Q: Which surface of the target, a (+)-neomenthol dehydrogenase from fabids, does this nanobody cover? Each chain is numbered sequentially.

Target: MHRWGSKETVVVVTGGNRGIGFEICRQLAGHGVTVVLTSRDESVGVESAKVLQEGGLMEVACHQLDILDPSSINQFADWLKENYGGLDILVSF

Starting binder: DVQLVESGGGLVQPGGSLRLSCAASESISSFARMAWYRQGPGEQRELVAVIQDNGYTNYADSVKGRFTISRDNAKNMVYLLMSNLRPEDTAVYYCNRRRGGPWGQGTQVTVSS

A model of the two together, with the target as the first chain:
């Protein structure tokens, strides 16, 4: 019996659409952690998350996030609270 | 908060089918995902199936090919169609929008000859 996520863990990854951020998303989700993949460009994030979801990773979501845009941050925080109750870990690059 | 009520469980023979329903007290169209969990006797609650708002579905390996999750936003319903049921599928089944709850009463599925 695998016990990853015995406390349901939500990790938010900034810049998760490419490079190190994307690989972190893949590895965390592969261990049963819920991953919210974020990117400044929504369409790029959706496509990146789709790759992981099609790879069979159960709990990968995506959302637009620009850490330099207060409106983007507020919208993301509201969405995160509504759908996940917040986050446990933030991975920022 | 959203109330979620599970139904459709019952006693079924191995190889049988059941459709579980999850009724929501408010619109589910804005929910990022909906999921089914199950908890067998003496076991931890485990994630069984997920449907995301973009329509992607994923399943635990133990149920792949046998279970299908779906959602009907117009009726505020989420379903779990279970086929080719096995004794190890015996559990209380719960639907959930957030990973940490709140949890409903669940619906009991018992697979027994």
């Amino acid at each position: 019996m695998h016990r990853w996520g015995s406390k349901e863990t939500v990790v938010v990854v900034t810049g998760g659409n490419r490079g190190i951020g994307f690989e972190i998303c893949r590895q965390l989700a592969g261990h049963g952690v819920t991953v919210v993949l974020t990117s400044r460009d929504e369409s790029v994030g959706v496509e990146s998350a789709k790759v992981l979801q099609e790879g069979g990773l159960m709990e990968v979501a995506c959302h637009q996030l620009d850490i330099l845009d207060p409106s983007s941050i507020n919208q993301f925080a509201d969405w995160l609270k509504e759908n996940y109750g917040g986050l446990d870990i933030l991975v920022s690059f | 908060d959203v109330q979620l009520v599970e139904s459709g469980g019952g006693l079924v023979q191995p190889g049988g089918s059941l459709r579980l329903s999850c009724a929501a007290s408010e619109s589910i169209s804005s929910f990022a995902r909906m999921a089914w969990y199950r908890q067998g006797p003496g076991e931890q609650r485990e994630l069984v199936a997920v449907i995301q708002d973009n329509g992607y579905t994923n399943y635990a390996d133990s149920v792949k090919g046998r279970f299908t999750i779906s959602r009907d936003n117009a009726k505020n319903m989420v379903y779990l169609l279970m086929s080719n049921l096995r004794p190890e599928d015996t559990a209380v089944y719960y639907c959930n929008r957030r990973r940490g709850g709140p949890w409903g009463q669940g619906t009991q599925v018992t697979v027994s000859s």

A: It covers the target helix bearing Lys50, Gln53 and Glu54, the following stretch through Val60, a second helix bearing Trp79, Glu82 and Asn83, and the loop around Glu8. All structures and outcomes here are computed, and no binder has been made or measured.

Q: What do the binder mutations Ser30Val, Tyr56Arg and Tyr59Ser do?

A: Tyr56 lies against target Lys50, Gln53 and Glu54, hydrogen-bonding to the last; Ser30 and Tyr59 graze target Asn83 and Met58, respectively. Predicted affinity decreases, so the start remains the baseline, the design each round builds on. No reliable pose emerges to explain why.

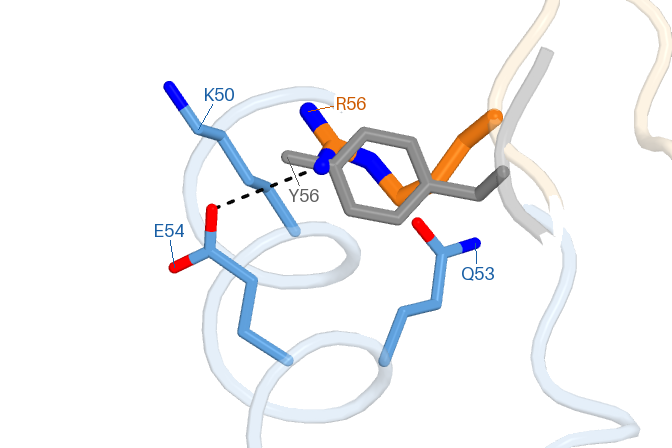
Tyr56Arg beside target Lys50, Gln53 and Glu54, with the old side chain gray, the new orange and the target blue. Only one of the repeated predictions is pictured each time, with dashes for its possible hydrogen bonds; the description keeps to bonds found in a majority of the models.

Q: What about Ala32Pro with Gln52Phe?

A: Ala32, in CDR1, touches target Trp79 and Asn83; Gln52, in CDR2, hydrogen-bonds to the target's Val60 backbone. The modelled interaction gets stronger, making this the baseline. Pro32 gives up a backbone hydrogen bond but adds target Tyr84, while Phe52 rests on target Gln53 and Met58. Either ring may help by burying more surface.

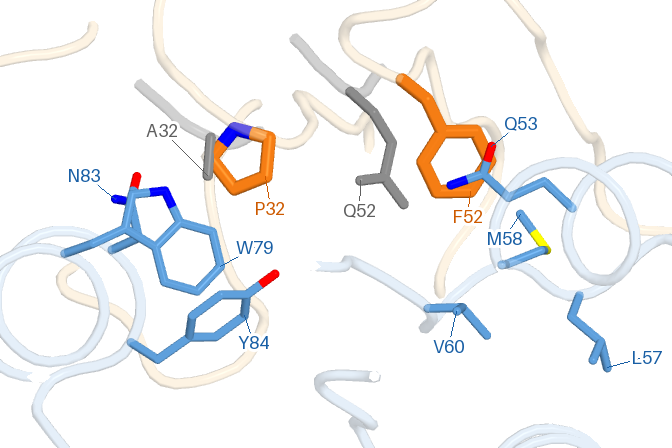
Ala32Pro and Gln52Phe with target Gln53, Met58, Trp79, Asn83 and Tyr84.

Q: And Arg33Gly with Gly100Tyr?

A: Arg33 forms a salt bridge with target Glu59 and bonds to the Met58 backbone; Gly100, in CDR3, bonds through its backbone to target Glu8. Predicted affinity decreases sharply. The new contacts are uncertain, but glycine cannot keep the bridge, and tyrosine may crowd the loop.

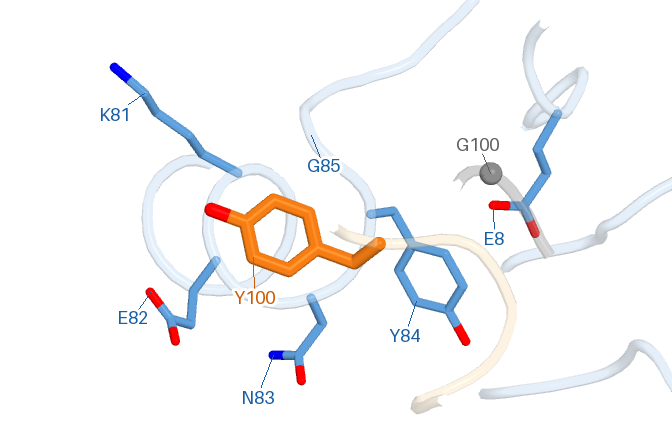
Gly100Tyr overlaid on the baseline pose near target Glu8 and Tyr84.

Q: How do Arg33Glu, Phe52Val and Arg98Tyr fare?

A: Arg33 pairs with target Glu59, Phe52 covers target Met58, and Arg98 lies against target Tyr84, bonding to its backbone. The trio is predicted to destabilize the complex greatly. No pose is dependable, though repulsion between Glu33 and target Glu59 is plausible.

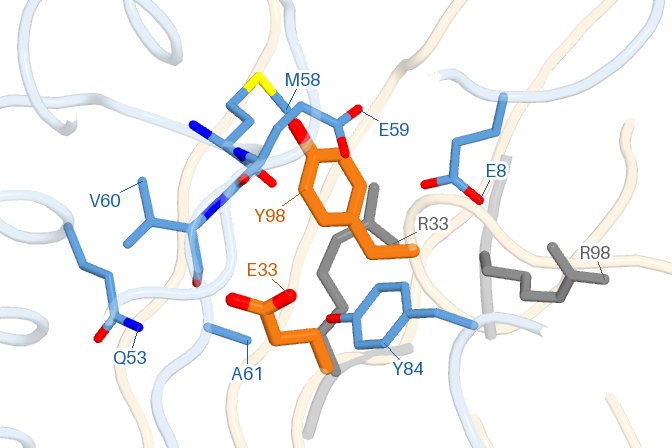
Arg98Tyr and Arg33Glu overlaid on the baseline pose near target Glu59 and Tyr84.

Q: What follows from Phe31Ser and Gly100Ser?

A: Phe31 brushes target Asn83, and Gly100 bonds to target Glu8. The modelled interaction gets weaker. Ser31 keeps its light touch, but Ser100 has no lasting contact, perhaps because that backbone bond needs glycine's flexibility.

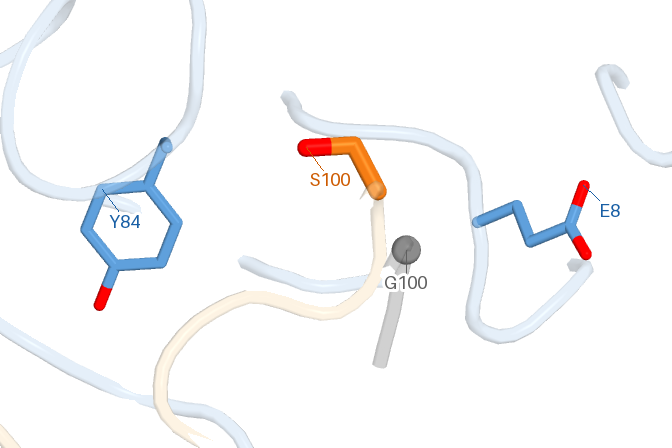
Gly100Ser with target Glu8 and Tyr84.

Q: And Arg33Lys, Asn54Asp and Arg98Gly?

A: The old residues engage target Glu59, Gln53 and Tyr84, respectively. Predicted affinity decreases steeply, with no clear pose. Lysine keeps the charge but may lack arginine's reach, and glycine has no side chain to pack.

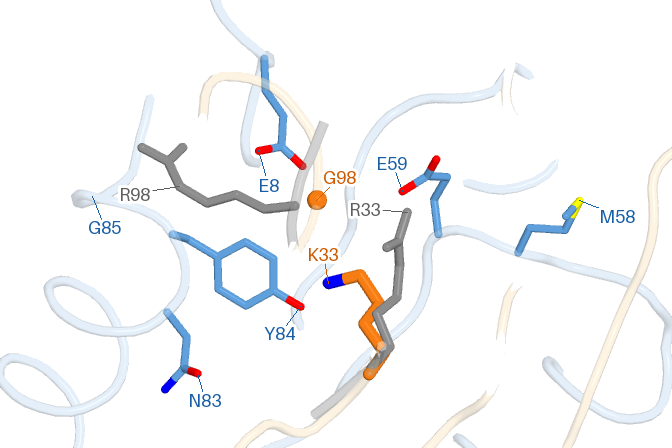
Arg33Lys and Arg98Gly overlaid on the baseline pose near target Glu59 and Tyr84.

Q: What about Phe52Met with Arg98Thr?

A: Phe52 rests on target Gln53 and Met58, Arg98 on target Tyr84. The modelled interaction gets much weaker. Placement is uncertain; flexible methionine may replace a flat ring poorly, or threonine may be too short.

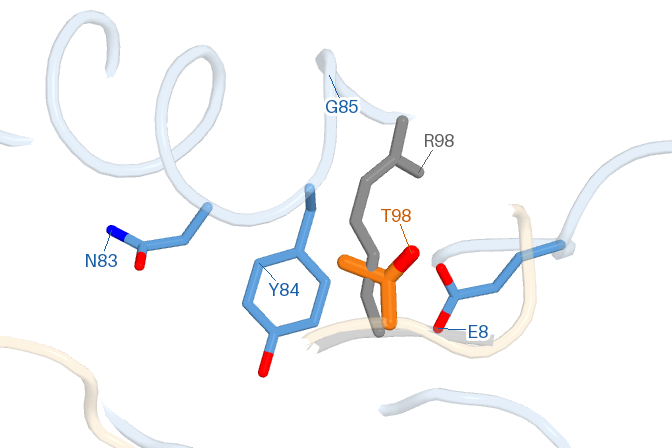
Arg98Thr overlaid on the baseline pose near target Glu8 and Tyr84.

Q: How does a round with Val50Phe and Tyr56Phe go?

A: Val50 touches target Met58, and Tyr56 now touches only target Glu54. Predicted affinity decreases greatly, leaving no trustworthy pose. Phe50 may be too bulky, though the lost hydroxyl at 56 could also matter.

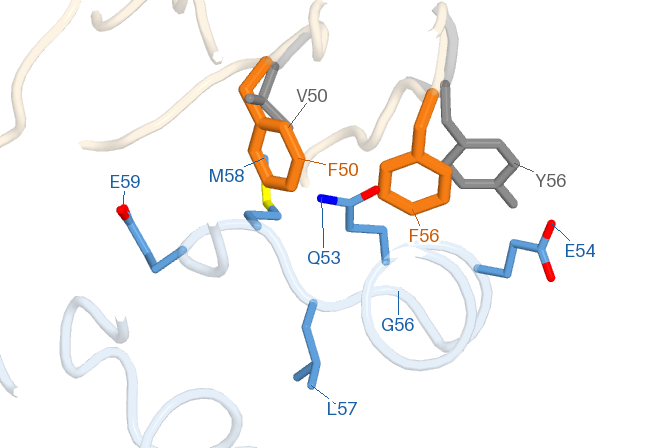
Tyr56Phe and Val50Phe overlaid on the baseline pose near target Glu54 and Met58.

Q: And Phe31Asn with Arg97Ser?

A: Phe31 grazes target Asn83, while Arg97 forms a salt bridge with target Glu82 and hydrogen-bonds to its backbone and to Asn83. The pair is predicted to destabilize the complex severely. The geometry is unresolved, but losing the charge pair is a likely cost.

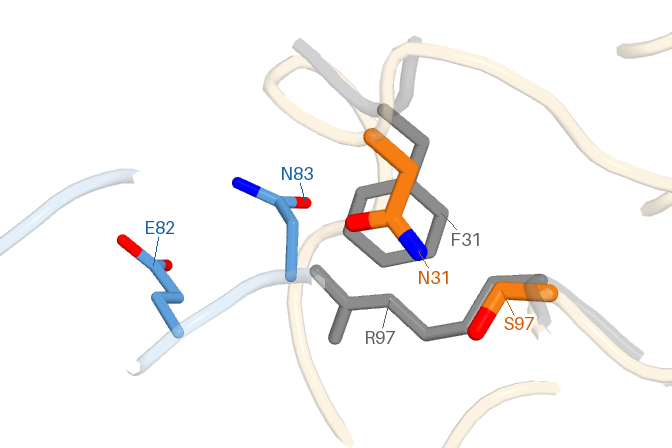
Arg97Ser and Phe31Asn with target Glu82 and Asn83.

Q: What do Ser30Asn and Arg98Leu do?

A: Ser30 has no stable contact, and Arg98 holds target Tyr84. The modelled interaction gets far weaker, without a settled pose. This suggests that a nonpolar side chain cannot replace Arg98, although Asn30 may contribute.

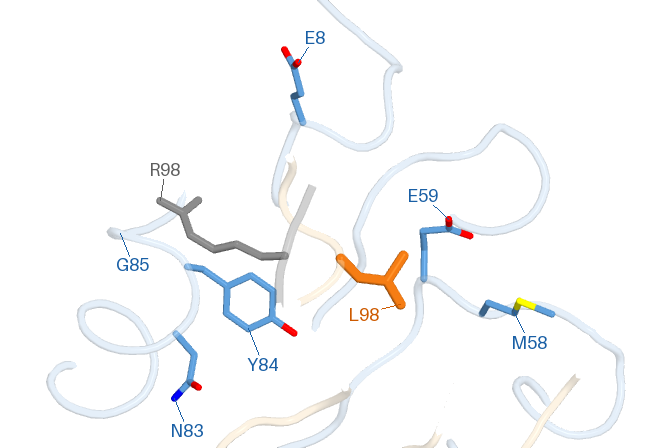
Arg98Leu with target Glu8, Asn83 and Tyr84.

Q: What about Phe52Ser, Tyr56Lys and Asn58His?

A: Phe52 and Tyr56 cover target Gln53, Glu54 and Met58. Asn58 sits against target Gly56 and Met58, bonding to the backbones of Gln53 and Leu57. Predicted affinity decreases sharply. New contacts cannot be assigned, but CDR2 probably loses both packing and hydrogen bonds.

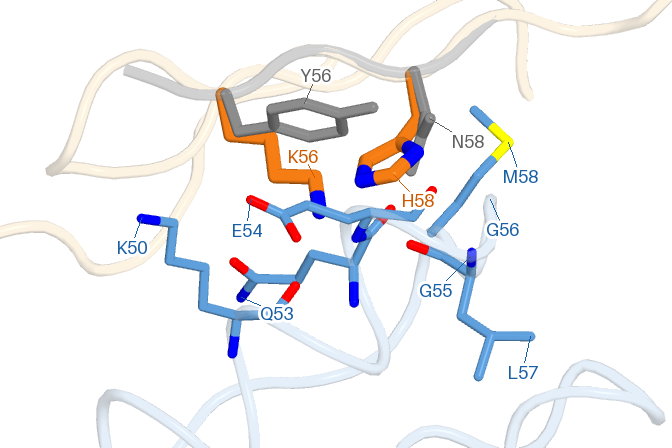
Asn58His and Tyr56Lys overlaid on the baseline pose near target Gln53, Glu54 and Leu57.

Q: And Ser30Gly with Tyr56Val?

A: Ser30 lacks a steady partner, and Tyr56 leans on target Glu54. Predicted affinity increases, and both mutations join the baseline. Gly30 grazes target Asn83, while Val56 meets target Gln53 as well as Glu54. Compact valine may fit this helix better, though glycine could share the credit.

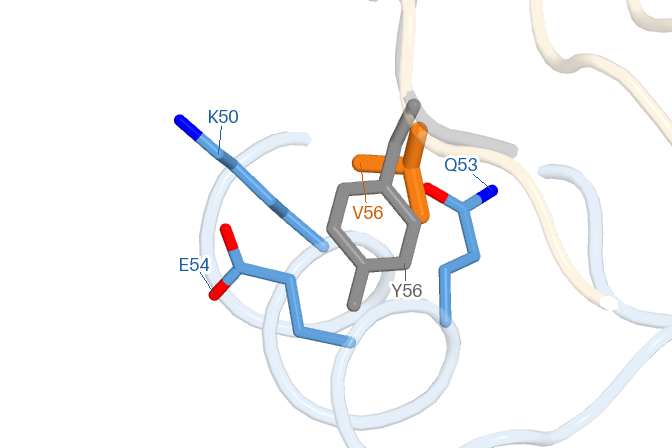
Tyr56Val with target Lys50, Gln53 and Glu54.

Q: How do Val50Asp and Asn58Gln fare?

A: Both old residues touch target Met58, and Asn58 also bonds to the nearby target backbone. The modelled interaction gets much weaker, with no reliable pose. Burying a charge against methionine is probably costly, and glutamine's extra length may misplace the amide.

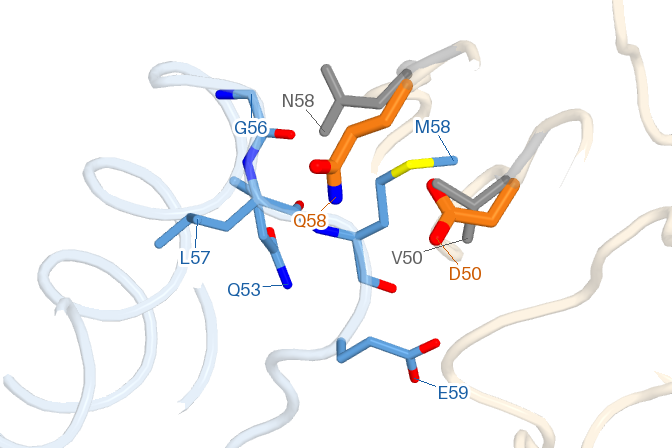
Asn58Gln and Val50Asp overlaid on the baseline pose near target Leu57 and Met58.

Q: What about Gly30Ser with Phe52Arg?

A: Gly30 brushes target Asn83; Phe52 covers target Gln53 and Met58. Predicted affinity decreases greatly. Arg52 bonds to the target backbone at Leu57, Met58 and Val60 but no longer packs against Met58, and binder Arg33, Asn58 and Gly100 each lose a hydrogen bond. The new bonds apparently do not repay those losses.

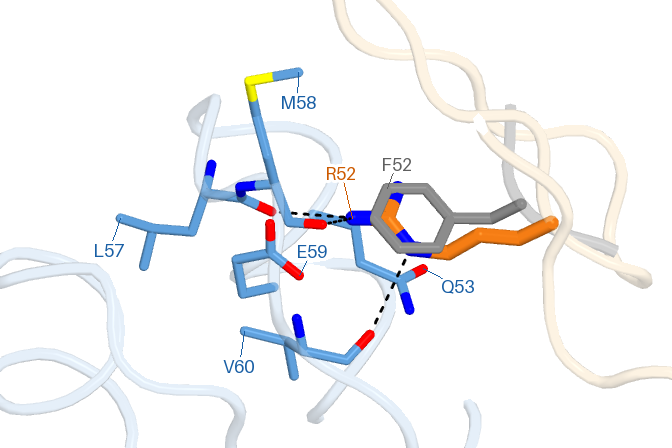
Phe52Arg with target Gln53, Leu57, Met58 and Val60.

Q: And Arg33Met, Asn58Asp and Gly100Ala?

A: On the target, the old residues hold Glu59, the Gln53 and Leu57 backbones, and Glu8, respectively. This round is predicted to destabilize the complex greatly. The pose is uncertain, but methionine cannot form a salt bridge, and aspartate lacks asparagine's hydrogen-bond donor; either could contribute.

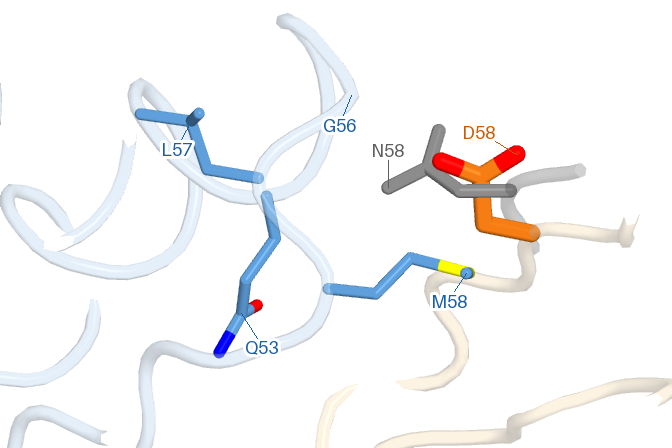
Asn58Asp with target Gln53, Gly56, Leu57 and Met58.

Q: What do Phe31Met, Asn54Ser and Thr57Ala do?

A: Phe31 grazes target Asn83, Asn54 bonds to target Gln53, and Thr57 has no regular partner. The modelled interaction gets stronger, giving a new baseline. Ser54 keeps the bond and adds packing against target Lys50, while contacts at 31 and 57 are unchanged. Serine may fit more closely, but its effect is not isolated. Binder Glu26 also comes near the like-charged target Glu82.

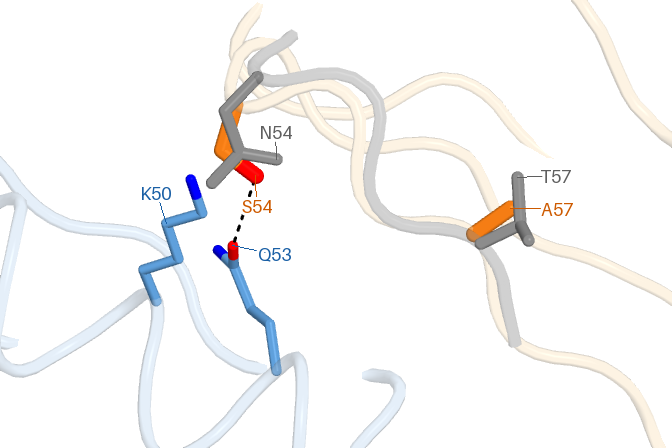
Asn54Ser and Thr57Ala with target Lys50 and Gln53.

Q: And Pro32Ala, Phe52Tyr and Arg98Met?

A: Pro32 touches target Trp79, Asn83 and Tyr84; Phe52 covers target Gln53 and Met58; Arg98 holds target Tyr84 and now pairs with Glu8. Predicted affinity decreases steeply. Ala32 keeps only target Trp79, Met98 lies against target Asn83 and Tyr84 without a salt bridge, and binder Arg99 and Gly100 lose polar contacts. These losses seem to outweigh Tyr52's new bonds to the target backbone from Leu57 to Val60.

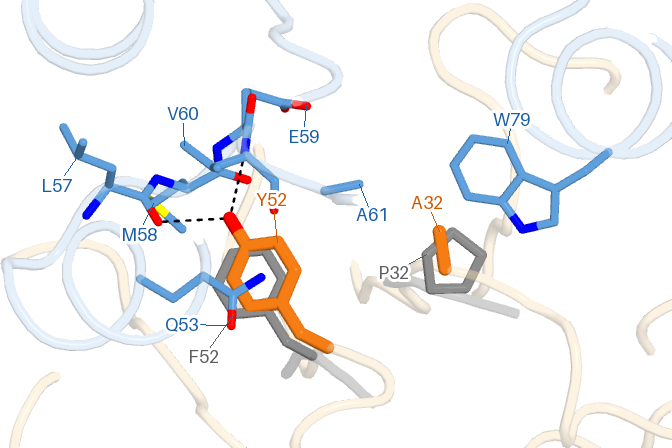
Phe52Tyr and Pro32Ala with target Gln53, Met58, Val60 and Trp79.

Q: Which design is best overall?

A: The one carrying Ser30Gly, Phe31Met, Ala32Pro, Gln52Phe, Asn54Ser, Tyr56Val and Thr57Ala. Its predicted affinity is far above the start's, and its interface is modelled with confidence.

Its sequence: DVQLVESGGGLVQPGGSLRLSCAASESISGMPRMAWYRQGPGEQRELVAVIFDSGVANYADSVKGRFTISRDNAKNMVYLLMSNLRPEDTAVYYCNRRRGGPWGQGTQVTVSS

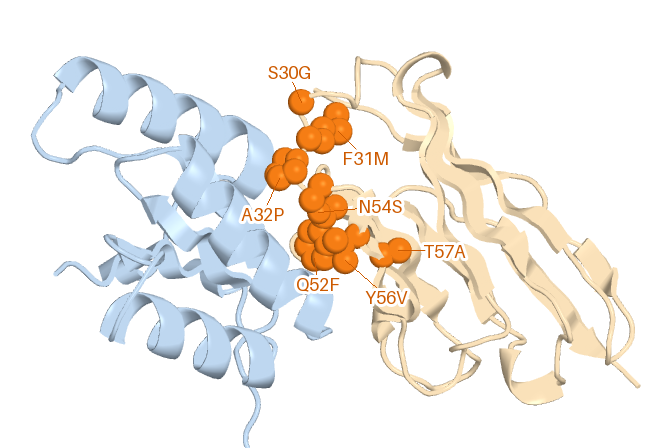
The final complex, with the target pale blue, the binder pale orange and mutated side chains as orange spheres.

Q: What does this target want from a binder?

A: The predictions favor close packing: Pro32 against target Trp79, Asn83 and Tyr84, Val50 and Phe52 around target Met58, and small Ser54 and Val56 along the target's Gln53 helix. They also favor polar anchors: Arg33, Arg97 and Arg98 paired with target Glu59, Glu82 and Glu8, respectively, Asn58's amide on the target backbone, and Gly100 beside target Glu8.

Because the mutations come in groups, each preference is an inference. Still, the predictions argue against removing those arginines, putting bulk or charge at binder position 50, replacing Asn58 or Gly100, or trading Phe52 for extra hydrogen bonds.